Ranking minibinder variants against a pierisin-like protein

The surface this binder covers is a patch of strands and loops, with a helical stretch alongside, on a pierisin-like domain-containing protein from Streptomycetaceae. The 63-residue minibinder meets it mainly through its first, second and fourth helices. All structures and binding outcomes here are computational estimates, and none has been measured.

Target sequence: MITSRSRQRAAAVALSVVAVLVPVTTTEAAPTVSAPAVSAPATGAPTLTGPTLTSAAVAAAERCPAVKDPLSAAADRRVDVDRITPTPSWRTNCKQLYRADSRPPEIVFEQGFHPKATLDGQYDVEKYVLVNQPSPYVSTTYDHDLYKQWYKSGYNYYIDAPGGIDVNKTIGATHKWADQEEVAFPGGISRELIVGVCPVDKQKKTEIMTECLDNPHYKPWRG

Starting binder: MFKGRPFIFIVLYRLYREGDMEMFKALAKKKFGVDTDDEGEFNRFLQEFLDNAPEMADLFARM

Each variant is made from the best design so far, called the incumbent, and compared with it. Mutations always refer to the binder.

Problem: What happens when P6D in helix 1 is paired with M63D at the C-terminus?

Solution: The variant ranks worse and is dropped. Binder P6 only grazes target D214 and Y218, and M63 grazes target Q96. The variant cannot be placed reliably, so its contacts are unknown. Repulsion from target D214 is plausible, but neither mutation is tested alone.

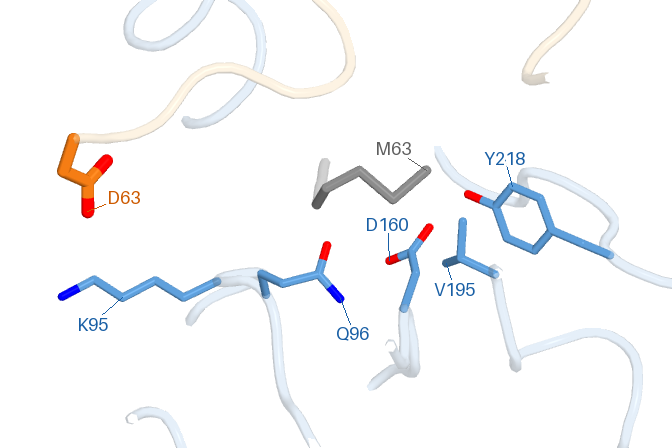
M63D, with the variant laid onto the earlier pose, shows the old side chain in gray, the new in orange, and target residues including K95, Q96 and D160 in blue. Dashes in these pictures mark polar contacts in a single prediction; the description keeps to bonds found in a majority of the models.

Problem: How does A61V, in helix 4, fare?

Solution: It is predicted to be neutral and is not kept. The alanine rests against target A57 and A60, whereas valine, in a shifted pose, meets target A61. Binder R14 and R62 gain contacts with target M209 and D160, respectively, without evident benefit.

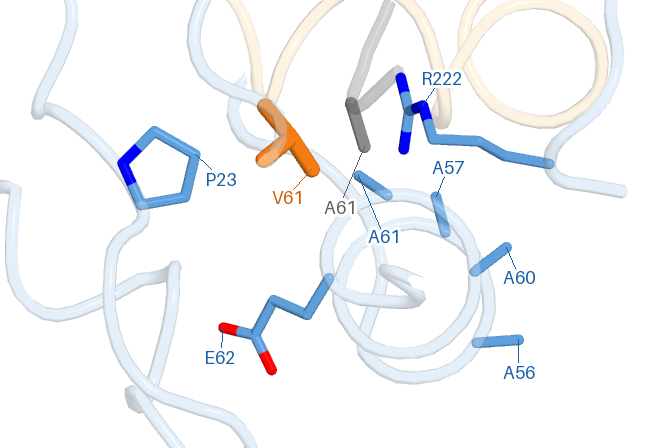
A61V is shown with target residues including A56, A57, A60 and A61.

Problem: What does R14K do in helix 1?

Solution: The ranking hardly moves, and the incumbent stays. Arginine hydrogen-bonds to target H144 and Y158 and forms a salt bridge with target E207. Lysine keeps the charge but, as the pose shifts, only brushes target M209, suggesting that those polar bonds are dispensable.

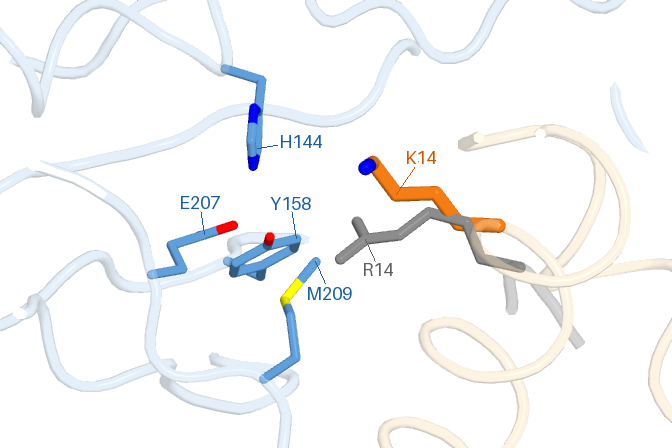
R14K is shown with target H144, Y158, E207 and M209.

Problem: What about R14V at the same position?

Solution: It is predicted to be deleterious, so arginine stays. No dependable pose emerges. Since lysine gives up the same bonds harmlessly, the likelier trouble is valine's short, beta-branched side chain, which suits a helix poorly.

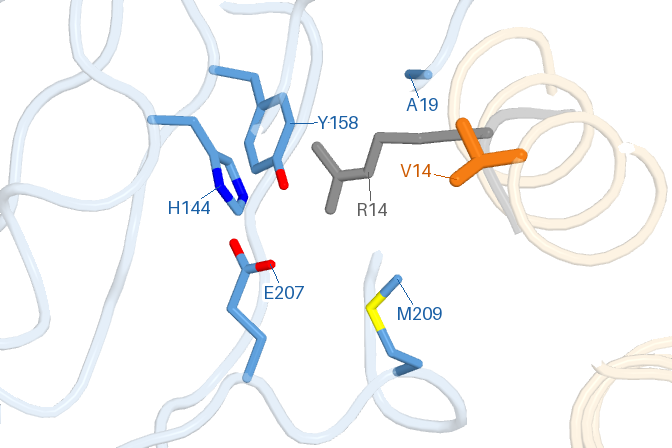
R14V appears with target residues including H144, Y158 and E207.

Problem: How does the longer side chain of A61L affect helix 4?

Solution: The variant ranks about the same, and alanine remains. Like valine, leucine trades target A57 and A60 for target A61 as the pose moves. Extra bulk seems only to relocate the contact along this alanine-rich helix.

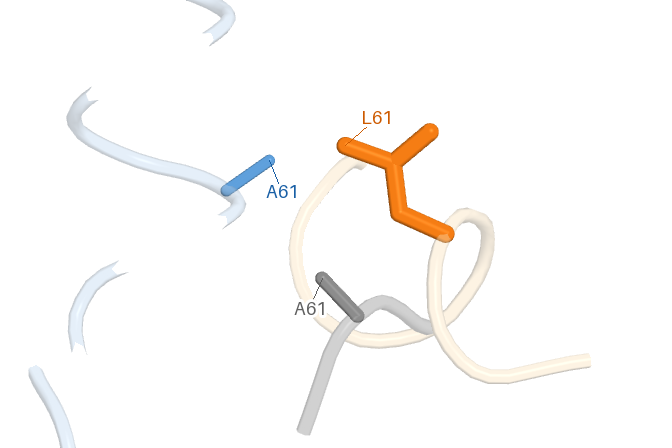
A61L is shown beside target A61, with the old binder laid onto the new pose.

Problem: What follows from L27V in helix 2?

Solution: The variant ranks far better and becomes the incumbent. Leucine lies against target T210, while valine touches both M209 and T210. The smaller side chain may let helix 2 settle more snugly on this target loop. The pose shifts, and binder R14 loses its hydrogen bond to target Y158.

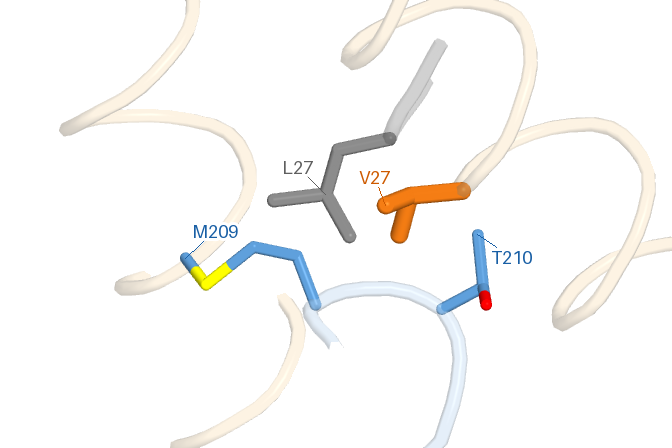
L27V is shown with target M209 and T210.

Problem: What is the effect of R17H in helix 1 together with A53E in helix 4?

Solution: The pair is predicted to be neutral and is left behind. The pose moves, but neither position holds a consistent target contact before or after, which may be why the change in charge matters little.

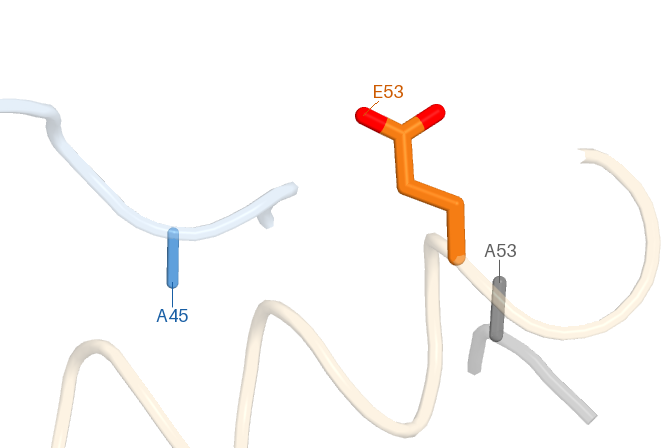
A53E is shown with target A45.

Problem: How do R5K, in the loop before helix 1, and A53I fare together?

Solution: The modelled interface improves, and both are carried forward. Lysine, like arginine, only skims target D214, but isoleucine reaches target L53, where alanine had no steady partner. In the shifted pose, binder P6 moves from target Y218 to D214, binder F60 and M63 meet target Y218 and P220, respectively, and binder R62 escapes the nearby positive charge of target R222. The new hydrophobic contact may help, though the two mutations' effects cannot be separated.

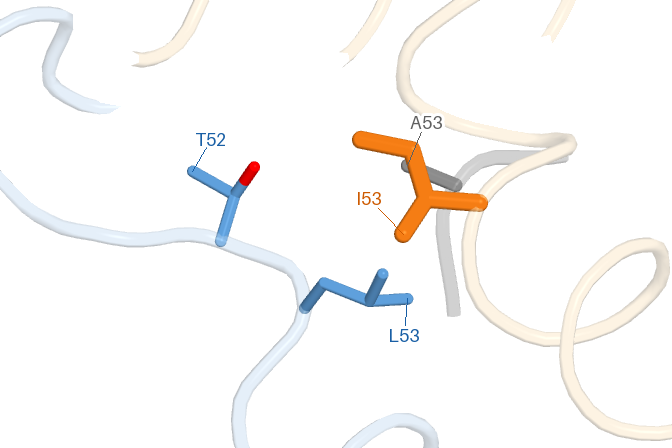
A53I appears with target T52 and L53, with the old binder laid onto the new pose.

Problem: What does I10Q do in helix 1?

Solution: It is predicted to be beneficial and joins the incumbent. Isoleucine scarcely reaches target V195, whereas glutamine's amide hydrogen-bonds to target Q96, suggesting that this spot suits a polar group. As the pose shifts, binder R62 gains a backbone hydrogen bond with target Q96 and a salt bridge with target D160. The contacts just acquired by binder P6, F60 and M63 disappear.

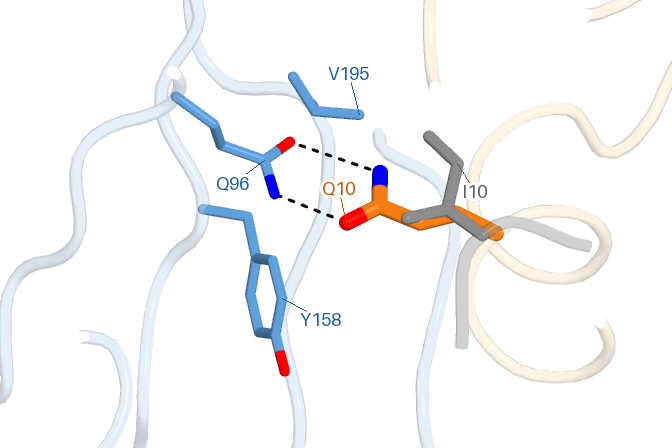
I10Q is shown with target Q96, Y158 and V195.

Problem: What happens when helix 1 takes both F7M and R14M?

Solution: The variant ranks level with the incumbent and is not kept. Binder F7 nestles among target Y158, V195 to C198, and C212 to D214. Methionine keeps much of this, including the backbone hydrogen bond to D214, but loses V197, C198 and C212. Binder M14 replaces arginine's polar bonds with packing against target Y158, which binder Q10 now also touches. Flexible hydrophobic side chains seem adequate in this combination.

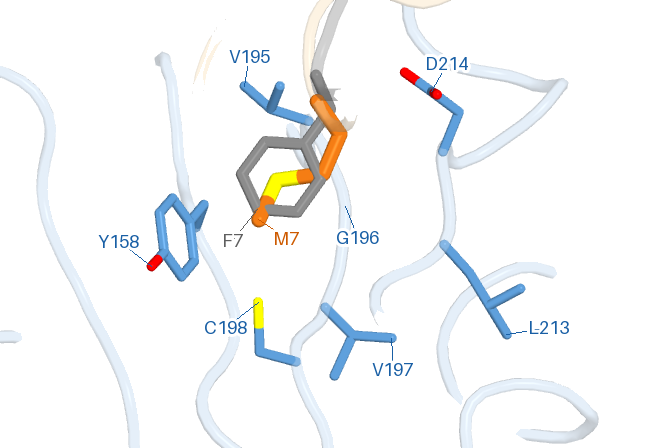
F7M is shown among target residues including Y158, V195, G196 and L213.

Problem: How does K31I in helix 2 perform alongside R62H in helix 4?

Solution: The pair is predicted to be neutral, so the incumbent stands. Isoleucine loses lysine's hydrogen bond to the target C212 backbone. Histidine gives up arginine's bonds to target Q96, D160 and Y218, but bonds to the target C94 backbone and removes a like-charge pairing with target R222. Gains and losses may cancel.

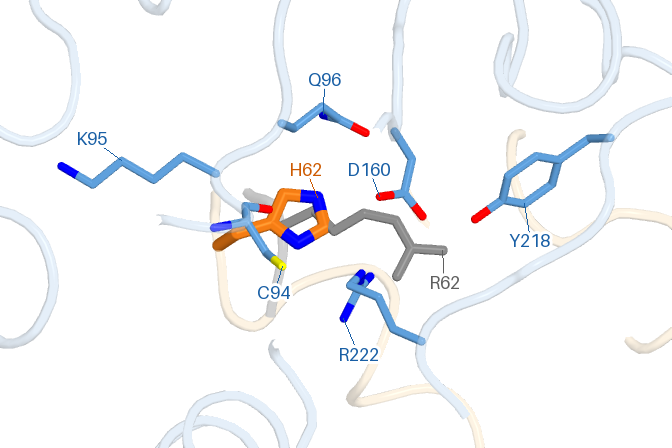
R62H appears with target residues including C94, Q96, D160 and R222.

Problem: What comes of D37S, in a binder loop?

Solution: The ranking is essentially unchanged, and aspartate stays. Neither residue steadily contacts the target. The pose nonetheless shifts, bringing binder I53 against target T52 and costing binder R62 its backbone bond with target Q96 and its salt bridge with target D160. Those bonds therefore seem inessential.

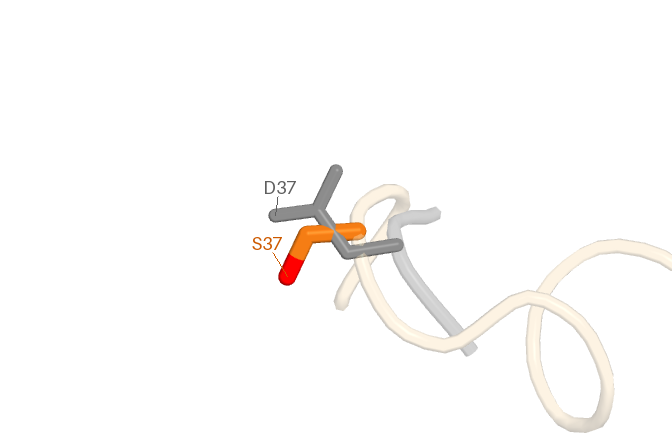
D37S is shown with no target residue near enough to draw.

Problem: What results from combining I8L in helix 1 with I53T and F60D in helix 4?

Solution: The variant ranks better, and all three mutations are kept. Leucine preserves isoleucine's contact with target C212 and its backbone hydrogen bond to target D214. Position 53 touches the target only lightly before and after, and binder D60 merely grazes target L53 and A57, where phenylalanine pressed against L53. In the new pose, binder P6, Q10 and K31 gain packing with target Y218, Y158 and E211, respectively, while binder R14 loses its bonds to target H144 and E207. The benefit may come from this reseating, but no single mutation can be credited.

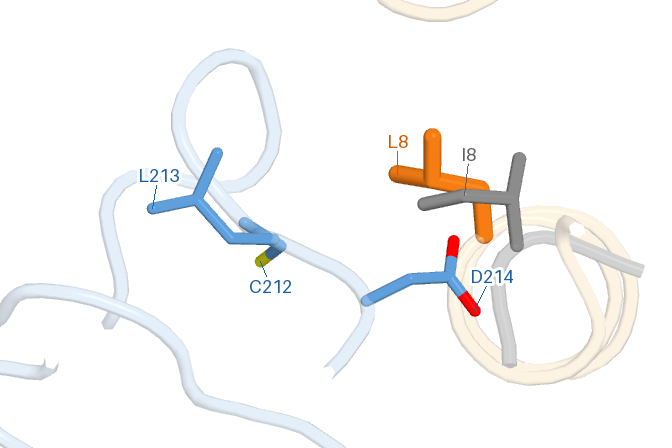
I8L is shown with target C212, L213 and D214.

Problem: How do K5Y in the opening loop and D60S in helix 4 affect the design?

Solution: The modelled interface deteriorates, and both are discarded. Tyrosine sits more fully against target D214 than lysine does, but serine loses aspartate's light contacts. The pose shifts, and although binder R14 regains its polar bonds, binder Q10 leaves target Y158, binder A57 leaves target A56, and binder D58 loses its salt bridge with target R222. A looser helix 4 may contribute.

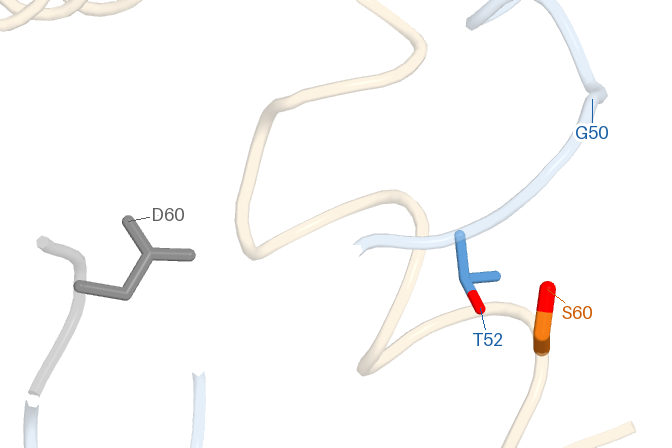
D60S appears with target G50 and T52, with the old binder laid onto the new pose.

Problem: What do V11L, A26L and D58L, in helices 1, 2 and 4, do together?

Solution: They are predicted to be deleterious, and the incumbent holds. Position 11 still contacts target M209 and C212, and position 26 still brushes target T210. Binder L58 cannot replace the salt bridge with target R222 and finds no steady partner. Again binder Q10 leaves target Y158 while binder R14 recovers its bonds. The missing salt bridge is a plausible cause, though it is not isolated.

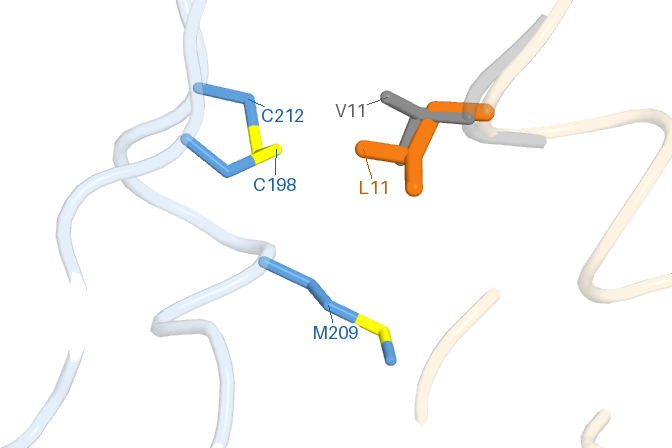
V11L is shown with target C198, M209 and C212.

Problem: How does L15F, in helix 1, fare?

Solution: The variant ranks far worse, so leucine stays. Both side chains lie against target M209, but with phenylalanine the pose shifts and binder M23 loses its own contact there. Binder Q10 and R14 also lose packing with target Y158 and H144, respectively, though R14 gains a hydrogen bond to H144. The rigid ring probably crowds the cluster around the target methionine.

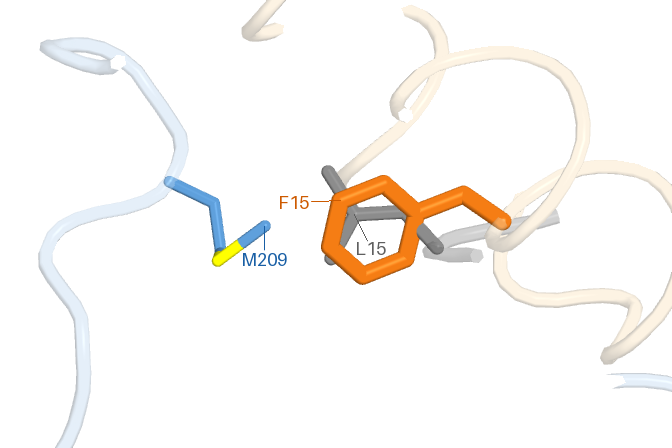
L15F is shown beside target M209.

The best design overall carries R5K, I8L, I10Q, L27V, A53T and F60D. It ranks far better than the start, and its interface is predicted with confidence.

Final binder: MFKGKPFLFQVLYRLYREGDMEMFKAVAKKKFGVDTDDEGEFNRFLQEFLDNTPEMADLDARM

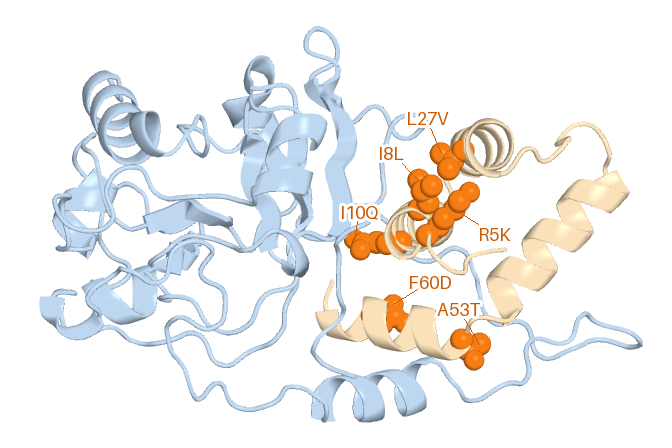
The whole final complex shows the target in pale blue and the binder in pale orange, with side chains that differ from the start as orange spheres.

The predictions favor a binder anchored through helix 1, with a sizeable hydrophobic residue at position 7 against target Y158 and V195 to C198, backbone hydrogen bonds from positions 7 and 8 to target D214, and glutamine at position 10 reaching target Q96. Around target M209 they favor closely fitted hydrophobic side chains: binder V11, L15, M23 and especially V27. Binder K30 and D58 supply complementary charges for target E211 and R222, although neither is tested alone.

Binder position 14 appears to accept long, flexible side chains without needing its salt bridge, and position 61 gains nothing from extra bulk. The models disfavor valine at 14 and, strongly, phenylalanine at 15. They also count against paired aspartates at 6 and 63, and against combinations that part binder Q10 from target Y158 and binder D58 from target R222.